# Nanobody design against a DUF982 protein

A lone tryptophan sits among the helices of the target, a DUF982 domain-containing protein from Rhizobium grahamii, with hydrophobic and charged side chains around it. All structures and binding outcomes described here were predicted by computer, and none was measured.

Target sequence: MPSPSDRRCLRPLMPDEVSIAASLLKEYCEALRCDRNGEEAEAVARDIICWLQTGVPIRERLQEIIRARD

Starting nanobody: QVQLQESGGGLVQAGDSLRLSCAASGRTSSLKTMGWFRQAPGKEREFVAASSWRTYYADSVKGRFTISRNNAKNTVYLQMNSLKPEDTAVYYCVAIFLPVTESDLGEPHFPYWGQGTQVTVSS

Structure prediction before any mutation:
């Protein structure tokens, strides 16, 4: 059987983290013109959550990522 | 869920070349960044290279290592030339669905890790 993903970010989210992740995903998708309901958005949402859980300063990092596309 | 499988490690002599491969499987659509870390015995894991919107290399490997990708196969490669004994380490494939900048190359930035492949460079 396949082993579970070696995903490092498995802790349960706090309710405020869920709200923050949803807001950040919306900003990302609007800036990068990705379909919020699509496959890319789902994948990005999971990784935003991982960064929230690992203590990466996600808002600053997302702003820099968005700027780097321009 | 993404699974990463490394291959291509081995024992070589200083000055030799070796090519590592890492295949991503599972939900791999839109995987924006793949890369490599390494961990030498008794040392912390360190960043080696990443392929994102841009490519990034650790200073210790610039000019000797080249990262490349085949997006159709969701596979990243690390071509390692002019190998030195100090390159001896377990090499880990890493991935994330976000693009990254040079400020995003630390161990906490990567949610997906392979199991590692050993590279040993003897003098």
């Amino acid at each position: 059987m396949p082993s579970p993903s070696d995903r490092r970010c498995l802790r349960p989210l706090m309710p405020d983290e869920v709200s923050i992740a949803a807001s950040l995903l919306k900003e990302y998708c609007e800036a990068l013109r990705c379909d919020r309901n699509g496959e890319e958005a789902e994948a990005v949402a999971r990784d935003i959550i991982c960064w929230l859980q690992t203590g990466v300063p996600i808002r600053e990092r997302l702003q820099e990522i968005i700027r780097a596309r321009d | 869920q993404v699974q990463l499988q490394e291959s291509g490690g081995g024992l070589v002599q200083a000055g030799d070349s070796l090519r590592l491969s890492c295949a991503a499987s599972g939900r791999t659509s839109s995987l924006k960044t793949m890369g490599w870390f390494r961990q030498a015995p008794g040392k912390e894991r360190e960043f080696v290279a990443a392929s994102s919107w841009r490519t990034y290399y650790a200073d210790s490997v610039k000019g000797r290592f080249t990262i490349s990708r085949n997006n159709a196969k969701n596979t990243v490669y690390l071509q390692m030339n002019s190998l030195k004994p100090e390159d001896t380490a377990v090499y880990y494939c890493v991935a994330i669905f976000l693009p990254v900048t040079e400020s995003d190359l630390g161990e906490p930035h990567f949610p997906y890790w392979g199991q590692g492949t050993q590279v040993t460079v003897s003098s």

Numbering runs sequentially along each chain, without an antibody scheme. At the start, the binder's CDR3 lay against target Y28, D47, W51 and I65, its CDR2 placed W53 on a neighbouring patch, and its CDR1 met target E39 and E40. Each variant carried two replacements in the binder and was compared with the parent sequence, the best design up to that point.

## 1. F97→V and S103→R

These CDR3 replacements lowered predicted affinity and were not kept. Binder F97 had rested on target A43 and D47, with a backbone hydrogen bond to D47, while S103 only grazed target R61 and E64. The variant could not be placed reliably. Valine may have covered too little surface, or target R61 may have repelled the arginine.

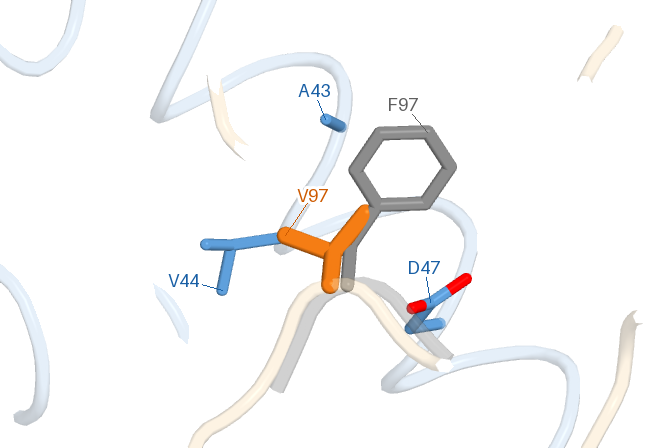
F97→V beside target A43, V44 and D47, with the old side chain gray, the new one orange and target residues blue. The close-ups each come from a single predicted structure, whose polar contacts are dashed; some don't hold up in repeat predictions, and the text doesn't count them.

## 2. S29→R and P99→I

With S29→R in CDR1 and P99→I in CDR3, the binder was predicted to fall far short of the parent sequence. Binder S29 had hydrogen-bonded to target E39, and P99 had lain against target Y28 and I65. No dependable complex emerged. Proline restricts the backbone, so its removal may have loosened the loop, although the bulky arginine could also have contributed.

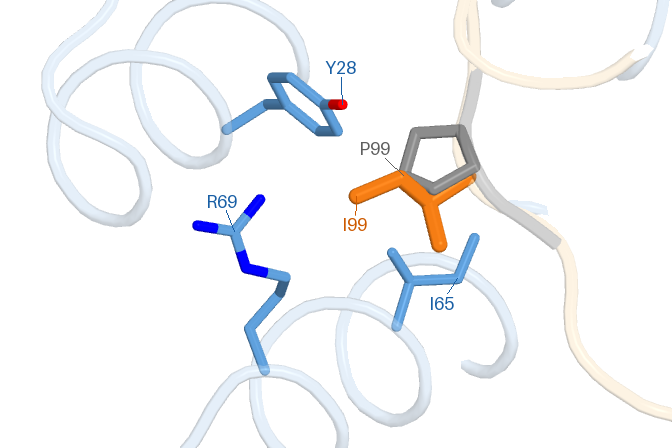
P99→I with target Y28, I65 and R69.

## 3. D104→L and P111→E

This CDR3 variant was expected to bind much less tightly than the parent sequence. Binder D104 had touched target W51 and formed a salt bridge with R61. Binder P111 had rested on target C50 and shared a backbone hydrogen bond with R8. The new arrangement was uncertain, leaving the lost bridge and the exchange of a rigid ring for a charge as possible causes.

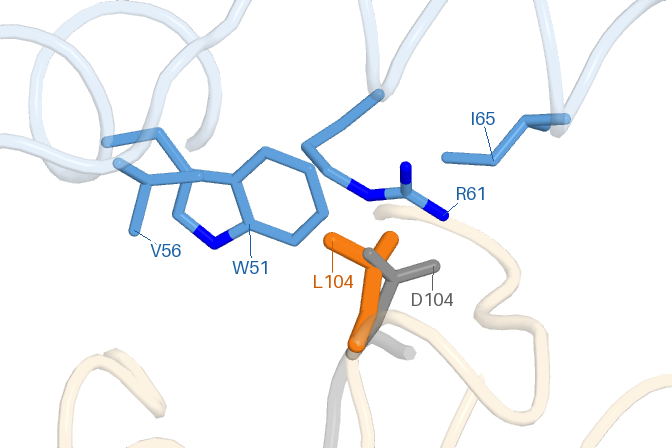
D104→L laid onto the parent's pose, near target W51, V56, R61 and I65.

## 4. I96→V and F97→H

Together, these CDR3 replacements helped predicted binding, and the variant became the parent sequence. Binder V96 kept isoleucine's contacts with target D47 and W51. H97 preserved those of phenylalanine, reached target V44 and added a hydrogen bond to D47. Elsewhere, binder R27 and Y112 gained packing on target E42 and D47 respectively, while binder D104 left target W51 and P111 lost its bond to target R8.

Histidine offers a flat ring that can also donate a hydrogen bond, which plausibly suited the aspartate, though neither replacement was tested alone.

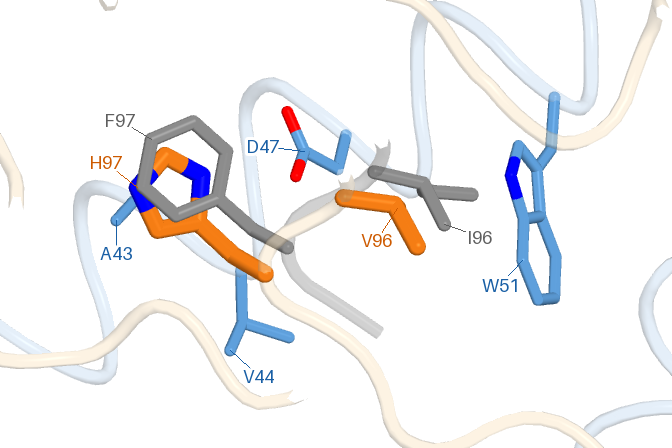
I96→V and F97→H against target A43, V44, D47 and W51.

## 5. D104→I and P108→K

This CDR3 pair improved computed affinity, and both replacements were carried forward. Binder position 104 gave up its salt bridge with target R61 and instead packed against W51, R61 and I65. At binder position 108, a backbone hydrogen bond to target T54 gave way to contact with V56, while binder P111 drew away from target C50.

Covering this largely nonpolar surface may have been worth more than the bridge. If so, the loss in variant 3 probably reflected P111→E or leucine's different shape.

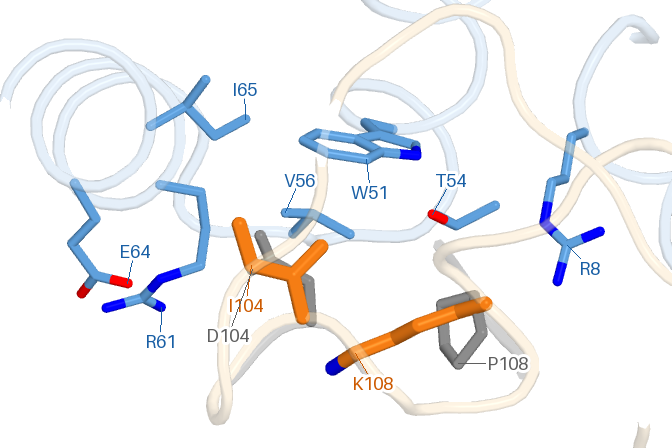
D104→I and P108→K among target W51, T54, V56, R61 and I65.

## 6. H97→L and E107→Q

Given these CDR3 replacements, expected binding was greatly diminished, so the parent sequence stayed. Binder H97 had hydrogen-bonded to target D47, and E107 had made a backbone hydrogen bond with target R8. Although the variant's placement was unreliable, leucine's side chain cannot form hydrogen bonds, making position 97 a reasonable suspect.

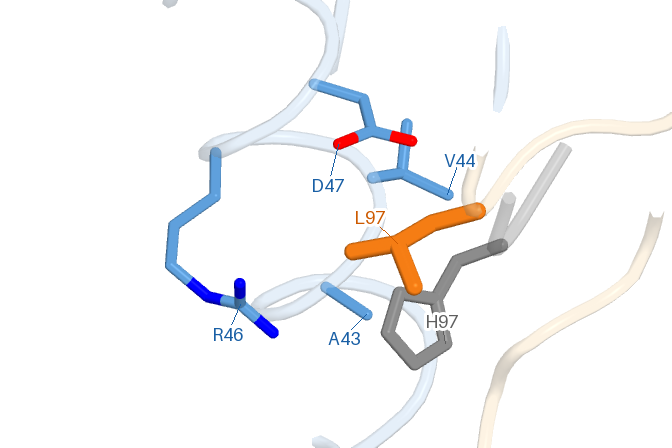
H97→L near target A43, V44, R46 and D47.

## 7. H97→Y and H109→R

Replacing both CDR3 histidines sharply lowered predicted affinity. Binder Y97 retained contact with target A43 and D47, including the backbone bond, but lost V44 and the side-chain bond to D47. R109 still held target W51, yet both it and binder K108 lost target V56. New salt bridges from binder R27 to target E39 and binder E107 to target R8 apparently did not compensate.

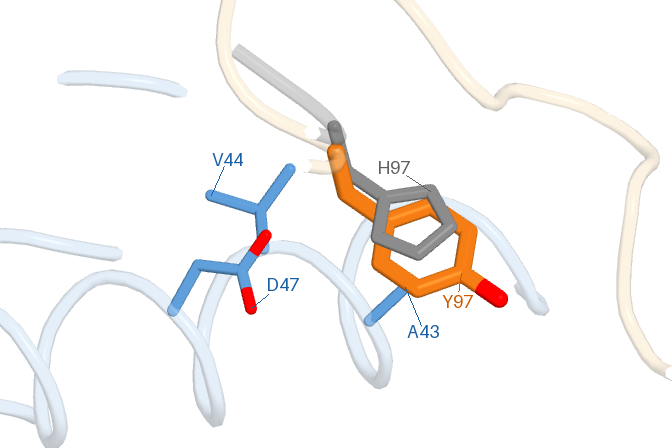
H97→Y beside target A43, V44 and D47.

## 8. H97→L and E107→Y

With this CDR3 pair, the modelled binder badly underperformed the parent sequence and had no trustworthy orientation. Leucine again removed the side chain that had bonded to target D47. The repeated loss suggested that H97 mattered, but both leucine variants also removed the negative charge of binder E107 near target R8.

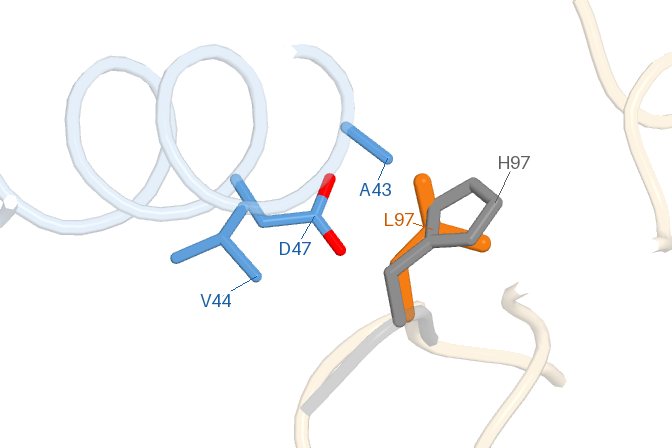
H97→L with target A43, V44 and D47.

## 9. R27→L and Y112→W

This variant was expected to bind about as well as the parent sequence and was not adopted. In CDR1, binder R27 had touched target A43 and formed a salt bridge with E42, but also sat near the like-charged R46. Leucine made no lasting contact, so attraction and repulsion may have vanished together. In CDR3, W112 kept tyrosine's hydrogen bond to target D47 without its packing, while binder P111 settled against target D47 and C50.

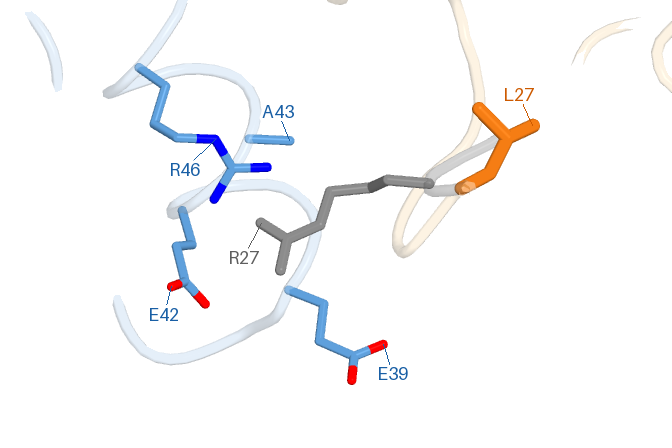
R27→L near target E39, E42, A43 and R46.

## 10. K32→G and I104→D

K32→G in CDR1 and the reversion I104→D in CDR3 severely hurt predicted binding, and no reliable complex was obtained. Glycine could not maintain lysine's salt bridge to target E40, and aspartate was presumably less suited than isoleucine to covering target W51 and I65. Their separate costs were unknown.

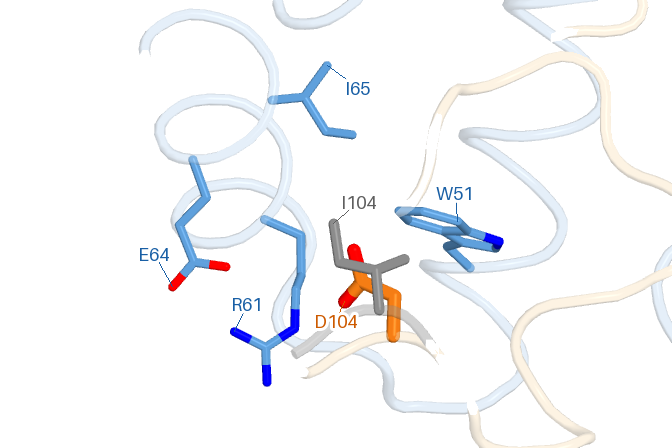
I104→D among target W51, R61, E64 and I65.

## 11. I104→T and Y112→F

These CDR3 replacements greatly weakened computed affinity. Binder T104 still met target W51 and R61 but no longer reached I65. F112, lacking tyrosine's hydroxyl, lost the hydrogen bond to target D47 and scarcely brushed it. Either loss could have mattered, and the tolerated tryptophan in variant 9 had notably kept that bond.

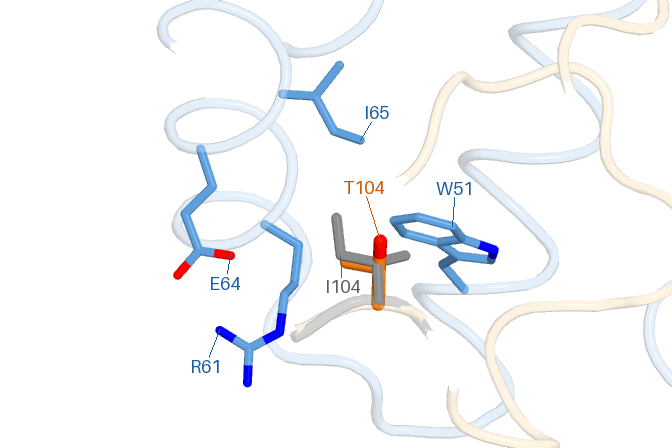
I104→T beside target W51, R61, E64 and I65.

## 12. W53→D and P111→G

Given W53→D in CDR2 and P111→G in CDR3, much poorer binding was expected. Binder W53 had spanned target L32, I65, A68 and R69, whereas P111 had only skimmed target R8 and D47. The variant's position remained unresolved. A small charged group probably could not replace the broad ring, and glycine may also have made CDR3 too flexible.

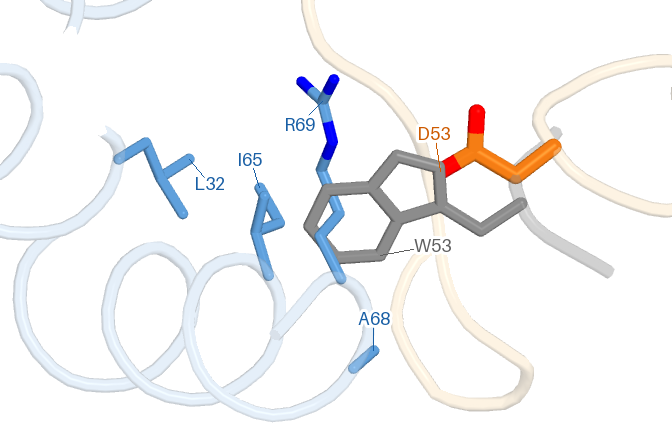
W53→D facing target L32, I65, A68 and R69.

## 13. K32→R and S103→T

These replacements left predicted affinity essentially unchanged, and the parent sequence was retained. In CDR1, binder R32 preserved the salt bridge to target E40 and added contact with target L32. In CDR3, T103 hydrogen-bonded to target E64 as serine had. Packing elsewhere shifted in both directions, so conserving the charge and the hydroxyl seemed sufficient.

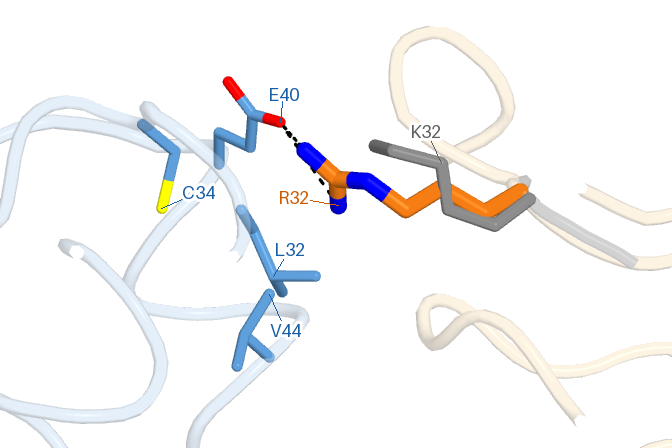
Binder K32→R with target L32, C34, E40 and V44.

## 14. L31→I and V96→I

With L31→I in CDR1 and V96→I in CDR3, the binder was predicted to outperform the parent sequence, and it took over that role. Neither residue at position 31 contacted the target consistently, and the restored I96 met target D47 and W51 just as valine had. Those contacts did not explain the gain. Binder L98 newly reached target L62 and P111 regained target C50, suggesting a subtle settling of the loop.

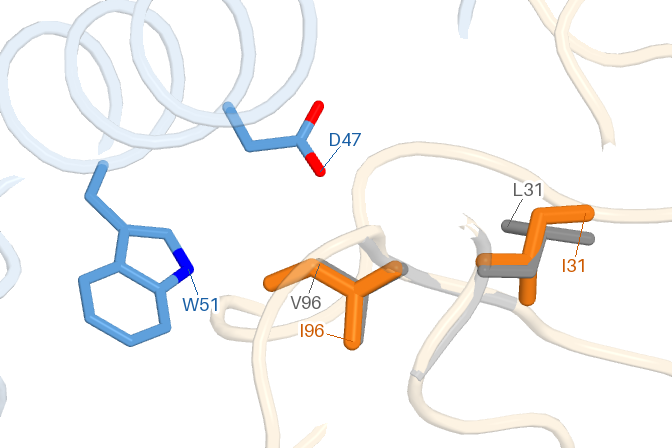
V96→I and L31→I, shown with target D47 and W51.

## 15. W53→Y and P111→L

This variant was expected to bind far less tightly than the parent sequence. In CDR2, binder Y53 kept target A68 and R69 but lost L32 and I65. In CDR3, L111 added target W51 to proline's contacts. However, the binder shifted, pulling its L98 off target L62 and bringing its framework R45 near the like-charged target R7. The smaller ring, the lost proline or both may have disturbed the fit.

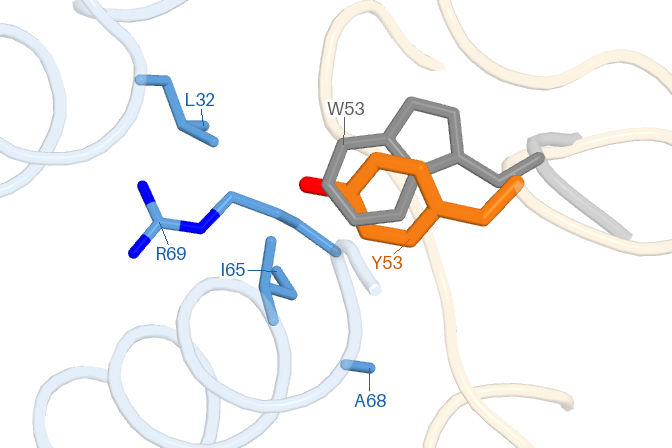
W53→Y beside target L32, I65, A68 and R69.

## 16. L98→V and K108→I

These CDR3 replacements hurt modelled binding badly. Binder L98 had nestled among target Y28, V44, W51, L62 and I65, while K108 in this parent touched target V56 and made a backbone hydrogen bond to T54. The new contacts could not be assigned with confidence. Valine was plausibly too short for the hydrophobic pocket, though branching near the backbone at 108 might also have interfered.

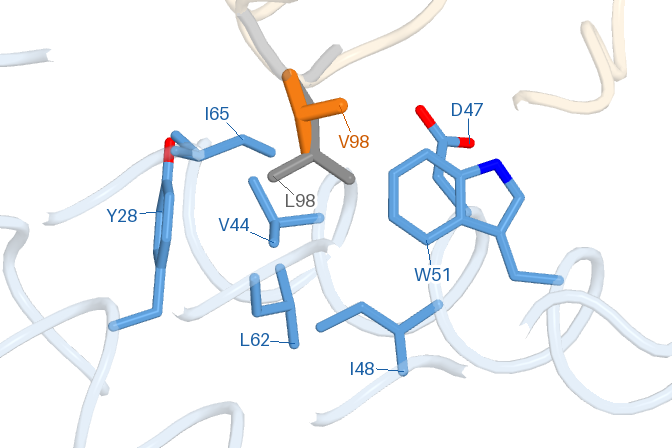
L98→V laid onto the parent's pose, among target Y28, V44, W51, L62 and I65.

## 17. K108→S and H109→S

Two serines in CDR3 greatly weakened predicted affinity. Both original residues had covered target V56, and neither serine packed there. Binder S108 also lost the backbone bond to target T54, while S109 kept the one to target W51. New hydrogen bonds from binder S109 to target R61 and binder T101 to target E64 appeared to be poor substitutes for the lost packing.

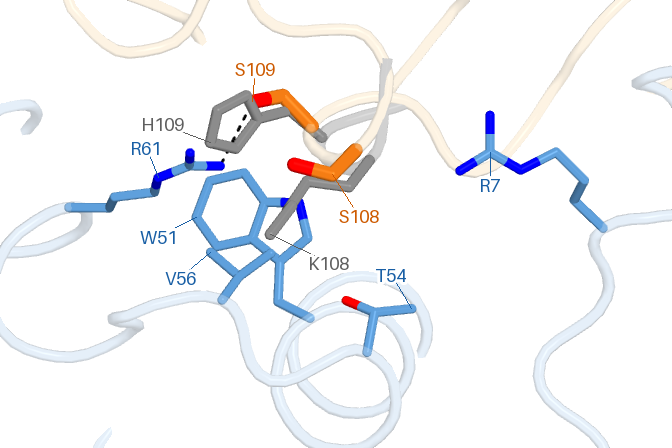
K108→S and H109→S near target W51, T54, V56 and R61.

## 18. I96→V and P99→A

Given this CDR3 pair, expected binding was sharply diminished. Binder V96 retained target D47 and W51, but A99 lost target Y28 and only grazed I65, and binder L98 slipped from target L62. Valine at 96 had been part of an improvement in variant 4, so losing proline seemed the likelier main cause.

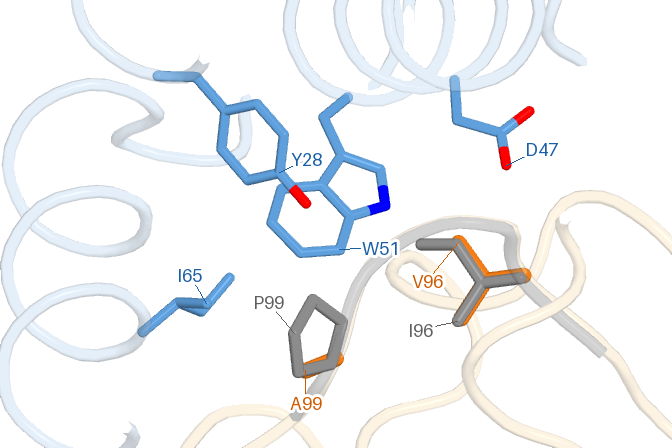
I96→V and P99→A with target Y28, D47, W51 and I65.

## The final design and what the predictions favored

Variant 14 was the best overall, with far better predicted binding than the start and a confidently modelled interface. It carried L31→I, F97→H, D104→I and P108→K, with position 96 back at isoleucine.

Final nanobody: QVQLQESGGGLVQAGDSLRLSCAASGRTSSIKTMGWFRQAPGKEREFVAASSWRTYYADSVKGRFTISRNNAKNTVYLQMNSLKPEDTAVYYCVAIHLPVTESILGEKHFPYWGQGTQVTVSS

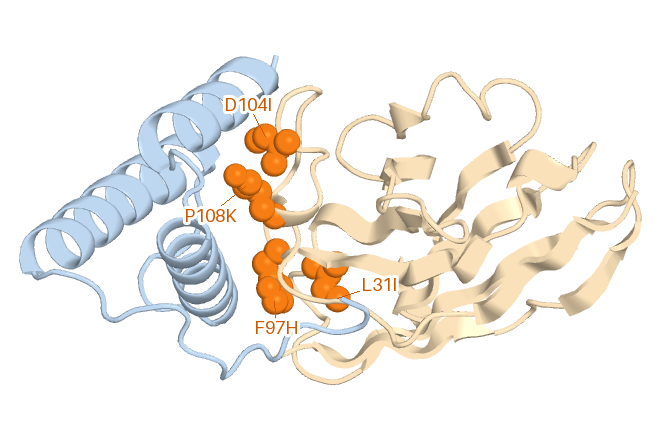
The final complex, with the target pale blue, the binder pale orange and side chains that differ from the start as orange spheres.

Because replacements came in pairs, individual preferences remained inferences. The predictions favored a hydrophobic core on the binder: L98 in the pocket lined by target Y28, V44 and W51, P99 beside it, isoleucines at 96 and 104 against target W51, and a full tryptophan at 53 reaching target L32 and I65.

Around that core, they favored hydrogen-bond donors for target D47, with histidine at binder position 97 and tyrosine or tryptophan at 112. They also favored a positive charge at binder position 32 for target E40, and binder K108 and H109 covering target V56. Binder position 27 tolerated leucine, and 103 accepted serine or threonine.

The predictions argued against shrinking the core side chains or making them polar, replacing binder P99 or P111, removing the donors to target D47, and trading close packing for extra polar contacts at the rim.